# Mutations in a minibinder against an archaeal SRP19

Target, the signal recognition particle 19 kDa protein of a Candidatus Bathyarchaeota archaeon (possibly a single domain): MRKQNKIVVWPIYFDSTKARGKGRKLPKKFTVPNPKLDEICRVLDKLKLRYEVVADAAYPKMPWRRTGIIYVEKGKKPKLEVLKLIGRKLVEMRGKSGK

Starting minibinder, 79 residues: GEPYVDMSDEAEEIIGNLWYYLSREDREVLRRFLTRKVRFMMENPSPRERRRFRRELRRLMRILEREGPRALIRELRSQ

Structure prediction before any mutation:
Amino acid sequence: MRKQNKIVVWPIYFDSTKARGKGRKLPKKFTVPNPKLDEICRVLDKLKLRYEVVADAAYPKMPWRRTGIIYVEKGKKPKLEVLKLIGRKLVEMRGKSGK
Amino acid sequence: GEPYVDMSDEAEEIIGNLWYYLSREDREVLRRFLTRKVRFMMENPSPRERRRFRRELRRLMRILEREGPRALIRELRSQ
């Protein structure tokens, strides 16, 4: 399982309202308040990254949060670099809608 | 703050990947297990109780690694 070419992406990784130890995986400049699964998917579509979704998956550290999970094909890039790319685009898209 | 289940980043990743491989029925077994742990965690468990949960989680991850997803689900159903 750990040797998949796809990385695990939870919407909470990009949530500016959470502390680094409670779900957020990036500096706040790559995050937005309360990111949703469908927003992350729209970002991935814009970035032309391949992905798969399990929409009813529960985040393990906060299992009442049934946010869904995304498995993103990262290619040769490091996981952190892919997460930053997603976060930067997410922030950009939220900026146009009044973040 | 918001309560959470205390687990390592490694355990979080392993459980995250597991959702991909499970049938719909088996996902429900996993979800029920996590939900039971949420209720327990929301009651502000002691440091000793938290350590016991982390040991339990490590044991379950070893079952998954050595015997696969079906064995893990069987173990969870027996609880």
């Amino acid at each position: 399982m750990r040797k998949q070419n796809k990385i695990v992406v939870w919407p909470i990784y990009f949530d500016s309202t959470k502390a680094r130890g409670k779900g957020r995986k990036l500096p706040k400049k790559f995050t937005v308040p309360n990111p949703k699964l469908d927003e992350i998917c729209r970002v991935l579509d814009k970035l032309k990254l391949r992905y798969e979704v399990v929409a009813d998956a529960a985040y393990p550290k906060m299992p009442w949060r049934r946010t869904g999970i995304i498995y993103v094909e990262k290619g040769k890039k490091p996981k952190l670099e892919v997460l930053k790319l997603i976060g930067r685009k997410l922030v950009e898209m939220r900026g146009k809608s009044g973040k | 703050g918001e309560p959470y289940v205390d687990m390592s980043d490694e355990a979080e990743e392993i459980i995250g990947n597991l959702w991909y491989y499970l049938s719909r029925e088996d996902r429900e077994v996993l979800r029920r297990f996590l939900t039971r742990k949420v209720r327990f965690m929301m009651e502000n468990p002691s440091p000793r109780e938290r350590r016991r949960f982390r040991r339990e989680l490590r044991r379950l991850m070893r079952i998954l690694e050595r015997e696969g997803p079906r064995a893990l689900i069987r173990e969870l159903r027996s609880q």

The target site combined strand residues (V8, E52, V54, Y71), basic side chains (K22, K25, K79) and a loop running from D56 to R66. The binder covered it mainly with its N-terminal loop and first two helices. All structures and outcomes were computed, and none was measured experimentally. Each trial mutated the incumbent, the best design up to that point.

## Helices 1 and 2 at the target surface

Trial 1 introduced L34A in helix 2, and predicted affinity was neither gained nor lost. Alanine still touched target P63, and binder N17 and Y21 picked up contacts with target K3. The full leucine side chain seemed dispensable in this design.

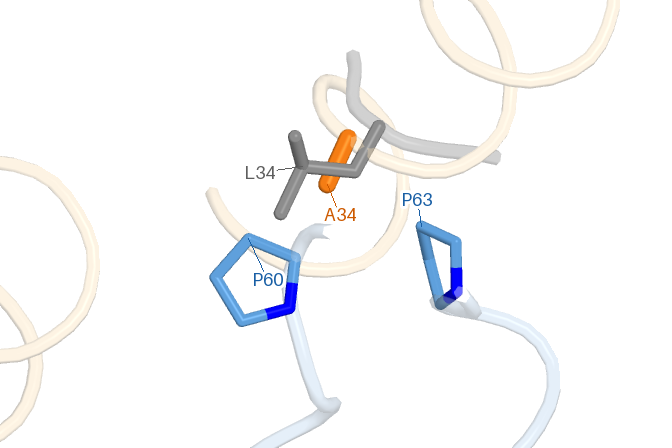
L34A near target P60 and P63, with the old side chain gray, the new one orange and target residues blue. Here and below, any dashes link polar atoms that lie close in one sampled model; the text goes by what most predictions agree on, which may be fewer bonds.

In trial 2, N17I in helix 1 appeared binding-neutral in the model. Both side chains only grazed target V8 and Y71, so the added hydrophobic surface probably had little to bury against.

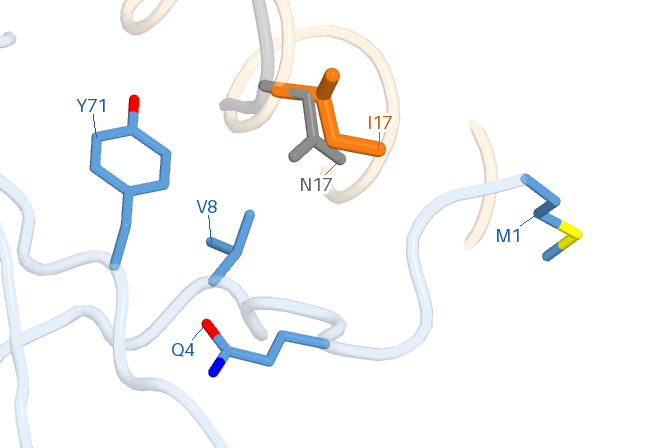
N17I near target M1, Q4, V8 and Y71.

Trial 3 made E12K in helix 1, which was predicted to bind far worse than the incumbent. The glutamate had formed salt bridges with target K25 and K61 and hydrogen bonds with target Y13 and Y59. The variant had no reliable pose, plausibly because a positive charge now faced two lysines.

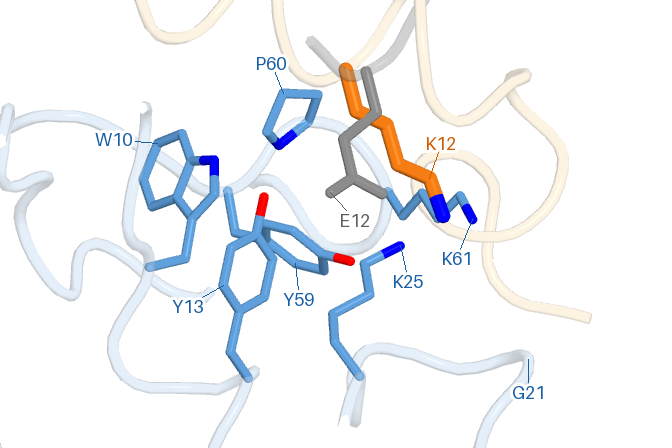
E12K overlaid on the earlier pose, near target Y13, K25, Y59 and K61.

For L34R, in trial 4, the computed interface was far poorer than the incumbent's, and the binder could not be placed with confidence. Leucine had rested on target P63, a nonpolar surface that would offer little compensation for burying a charge.

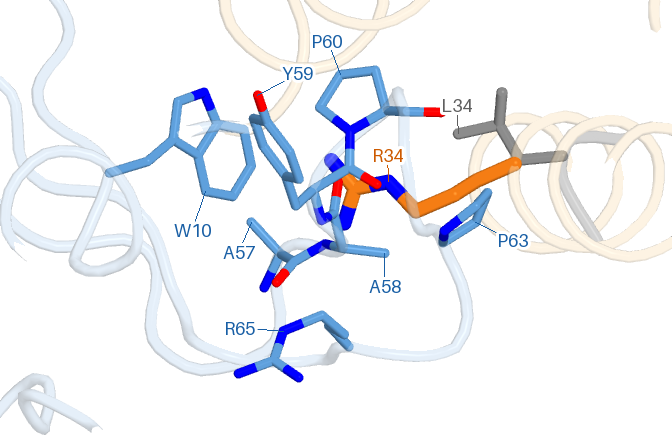
L34R overlaid on the earlier pose, near target P60, P63 and R65.

## The N-terminal loop and the patch around target P63

In trial 5, the P3E form was predicted to perform on a par with the incumbent. Proline had lain against target W64, whereas glutamate found no stable partner. Binder E2 also lost its salt bridges to target K18 and R65, and binder Y4 its contact with target M62. The tip of this loop apparently contributed little.

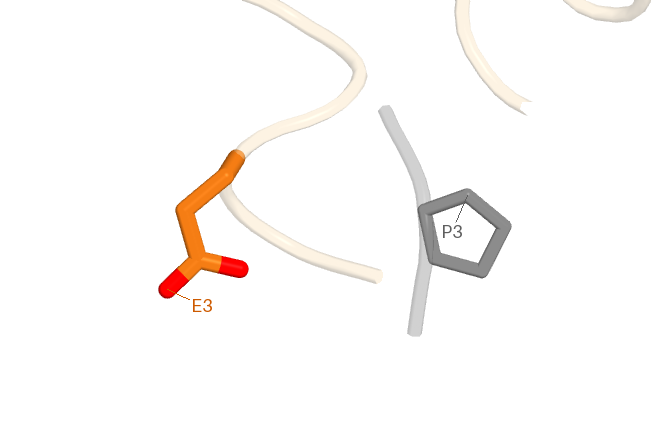
P3E, with the old binder overlaid on the new pose and no target residue close enough to draw.

With L34W in trial 6, predicted affinity was essentially unchanged. Tryptophan lay against target P63 as leucine had, and its larger ring reached no new partner.

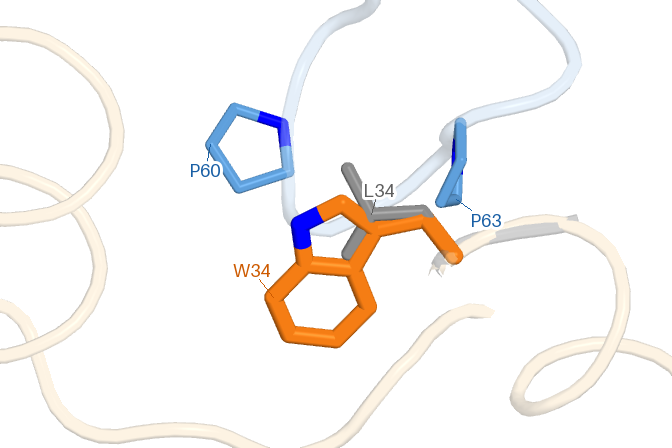
L34W near target P60 and P63.

In trial 7, T35I in helix 2 appeared to favor binding in the model and became the incumbent. Threonine had made no lasting target contact, but isoleucine packed against target P63, probably extending the nonpolar cover over that ring. Binder W19 also gained a contact with target I69, while binder V5 lost its packing on target K61 and binder D9 its salt bridge to the same residue.

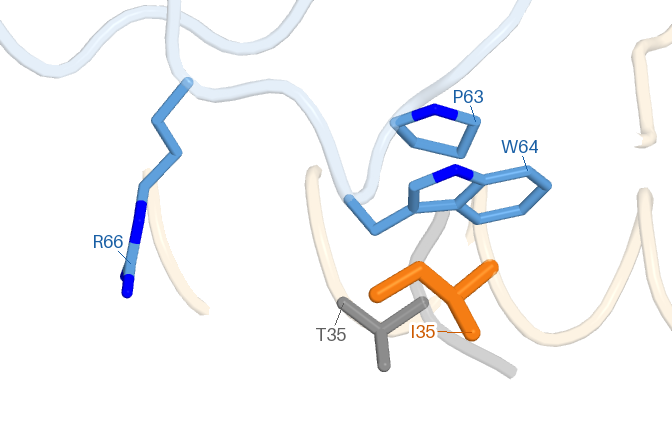
T35I near target P63, W64 and R66.

## Helix 1 against the target strands

Trial 8 combined E13K and Y21K, and the variant was predicted to bind far worse than the incumbent, with no dependable pose. Binder E13 had touched target V8 and paired with target K79, while binder Y21 had touched target M1. Repulsion from K79 was a plausible cause, but the two mutations could not be separated.

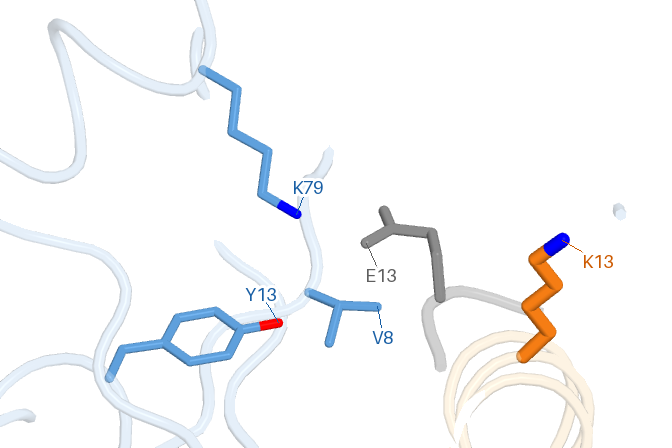
E13K overlaid on the earlier pose, near target V8, Y13 and K79.

For G16A, in trial 9, the computed interface was worse than the incumbent's. Alanine kept the backbone hydrogen bond to target Y71 and added contacts with target V8 and W10. Binder contacts with target P60 and K61 were also gained, but binder E12 lost its hydrogen bond to target Y13, and binder W19 left target I69. The methyl group may have nudged a closely fitted helix out of place.

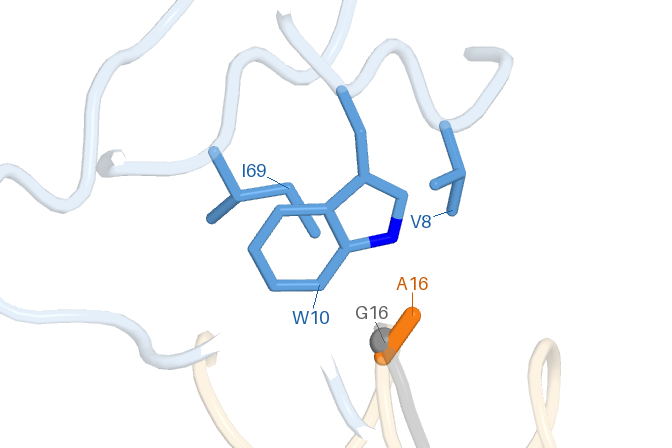
G16A near target V8, W10 and I69.

In trial 10, the Y20R form was predicted to perform far worse than the incumbent and yielded no trustworthy pose. Tyrosine had packed against target K3, E52 and Y71, hydrogen bonding to E52 and, through its backbone, to Y71. Although arginine could in principle pair with E52, it probably could not replace the ring's packing.

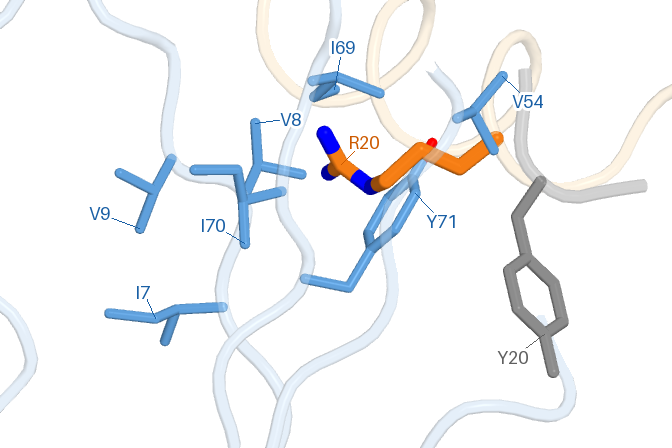
Y20R overlaid on the earlier pose, near target V8, V54, I69 and Y71.

Trial 11 paired W19M in helix 1 with R39Y in helix 2; predicted affinity rose, and both were carried forward. Tryptophan had touched target W10, A57, A58 and I69 and hydrogen bonded to the A58 backbone, whereas methionine kept only W10. Neither side chain at binder position 39 engaged the target steadily. Binder V5 and D9 regained their lost contacts with target K61. A slimmer residue at 19 may have let the binder settle better, but neither mutation was tested alone.

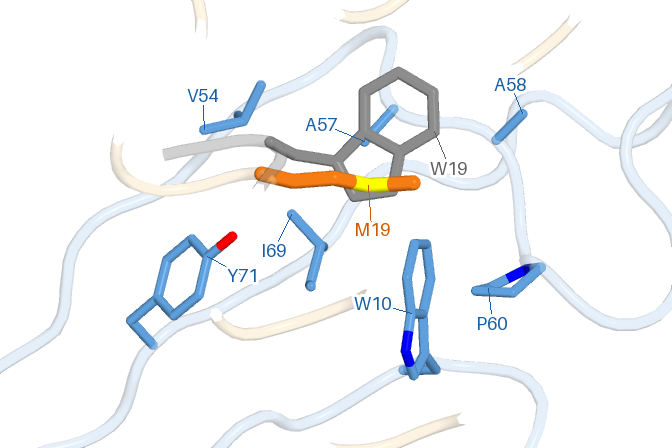
W19M near target W10, A57, A58 and I69.

## The flanking loop and helix surfaces

In trial 12, E25R in helix 2 appeared neutral for predicted binding. Neither side chain held a target contact, which likely explained why charge reversal was tolerated. The salt bridge between binder D9 and target K61 disappeared without evident cost.

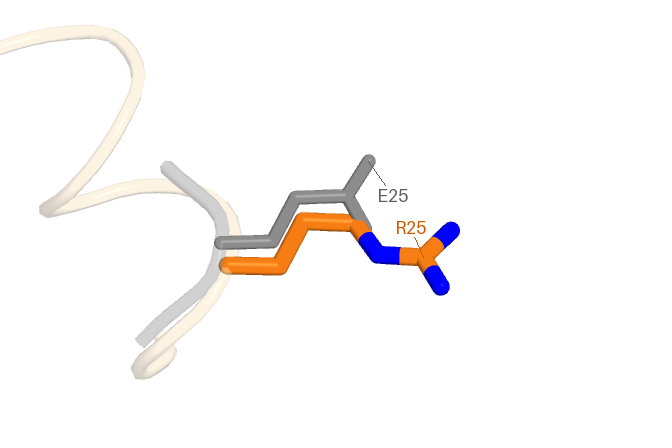
E25R, with no target residue close enough to draw.

Trial 13 made Y4E in the N-terminal loop, which was predicted to bind worse than the incumbent. Glutamate kept tyrosine's contacts with target K22 and M62 and added a salt bridge to K22, but binder E12 lost its hydrogen bond to target Y13. An exposed ion pair may have been worth less than aromatic packing.

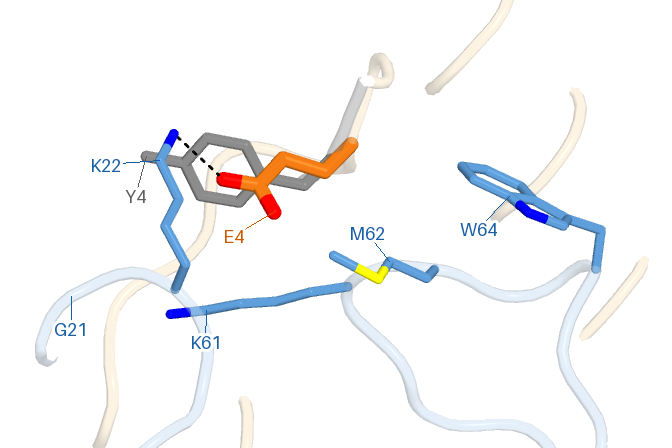
Y4E near target K22, M62 and W64.

Trial 14 repeated L34W on the current incumbent, and the computed interface was worse. Leucine by now touched both target P60 and P63, while tryptophan reached only P63. A mutation that had been neutral in trial 6 thus became costly, perhaps because leucine now had more to contribute.

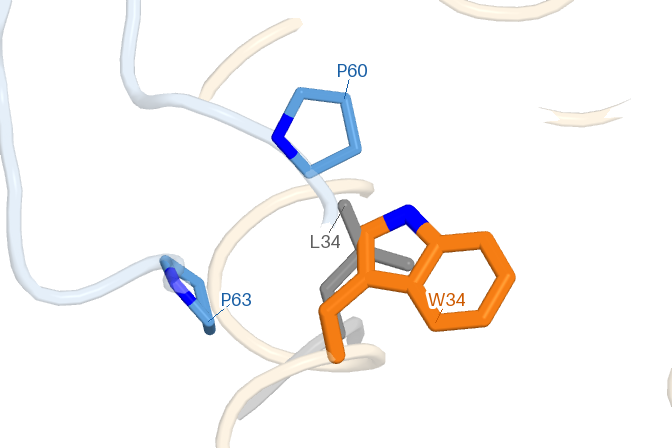
L34W near target P60 and P63.

In trial 15, the D6E form was predicted to outperform the incumbent and replaced it. Neither acid at this N-terminal loop position made a persistent target contact, so the contacts did not explain the gain.

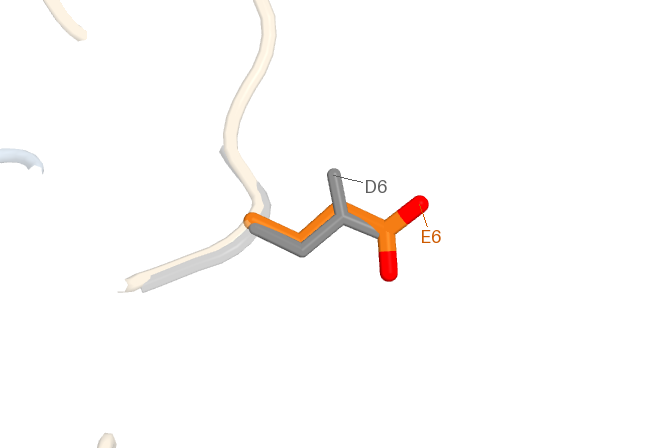
D6E, with no target residue close enough to draw.

As a result of E13M in trial 16, predicted affinity fell. Methionine only brushed target V8 and K79, where glutamate had packed on the first and formed a salt bridge with the second. A new contact between binder E2 and target M62 did not compensate. Together with trial 8, this suggested a preference for an acid at binder position 13.

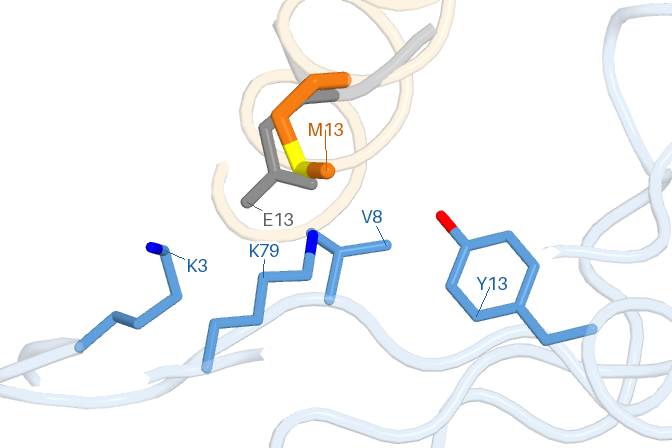
E13M near target V8, Y13 and K79.

In trial 17, R27Q and E28R in helix 2, taken together, appeared to disfavor binding strongly in the model. Binder R27 had packed on target V54 and paired with target D56, and binder E28 had paired with target R66. Both salt bridges vanished, and glutamine scarcely reached V54. Binder R31 also lost its packing on target A58, P63 and R66, despite gains elsewhere at target M1 and A57. The loss could not be assigned to either mutation alone.

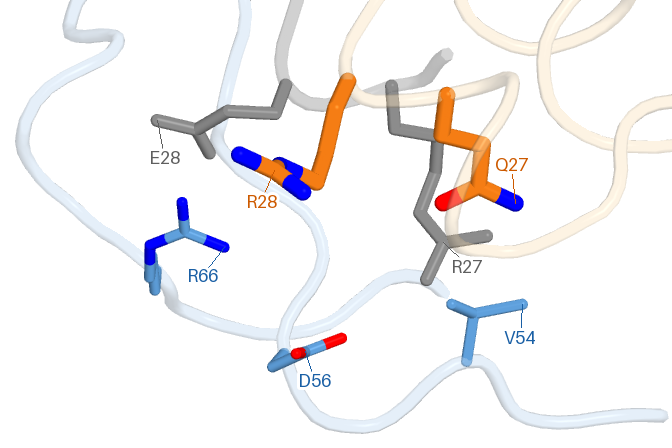
R27Q and E28R near target V54, D56 and R66.

## The resulting interface

The best design carried D6E, W19M, T35I and R39Y. Its modelled interface was confident, and it was predicted to bind far better than the starting design.

Final sequence: GEPYVEMSDEAEEIIGNLMYYLSREDREVLRRFLIRKVYFMMENPSPRERRRFRRELRRLMRILEREGPRALIRELRSQ

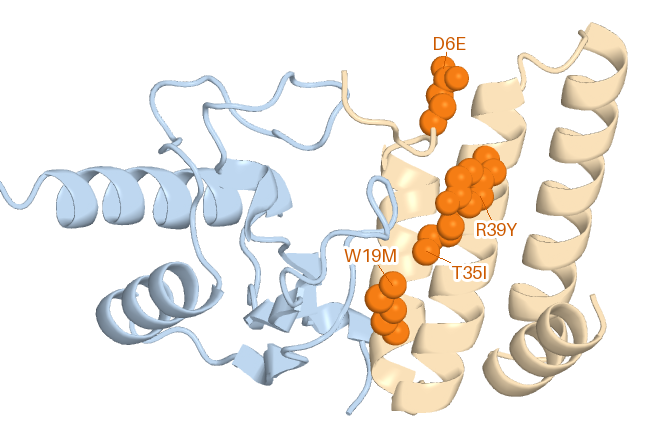
The final complex, with the target pale blue, the binder pale orange and side chains that differ from the start as orange spheres.

The predictions favored a binder that matched the target's charges locally: glutamate at binder position 12 facing target K25 and K61, glutamate at 13 facing target K79, and the binder pair R27 and E28 opposite target D56 and R66. They also favored nonpolar cover over target P60 and P63, supplied by binder L34 and I35. Along helix 1, glycine was preferred at 16 and tyrosine at 20, against target E52 and Y71. Methionine at 19, beside target W10, was supported only in combination with R39Y. In the N-terminal loop, tyrosine at 4 was preferred to an acid, and glutamate at 6 helped for no evident reason.

The changes to avoid were positive charge at binder positions 12, 20 or 34, loss of the acid at 13, added bulk at 16, and tryptophan at 34 once leucine touched both prolines. Binder positions 3, 17 and 25 each tolerated the one substitution tried.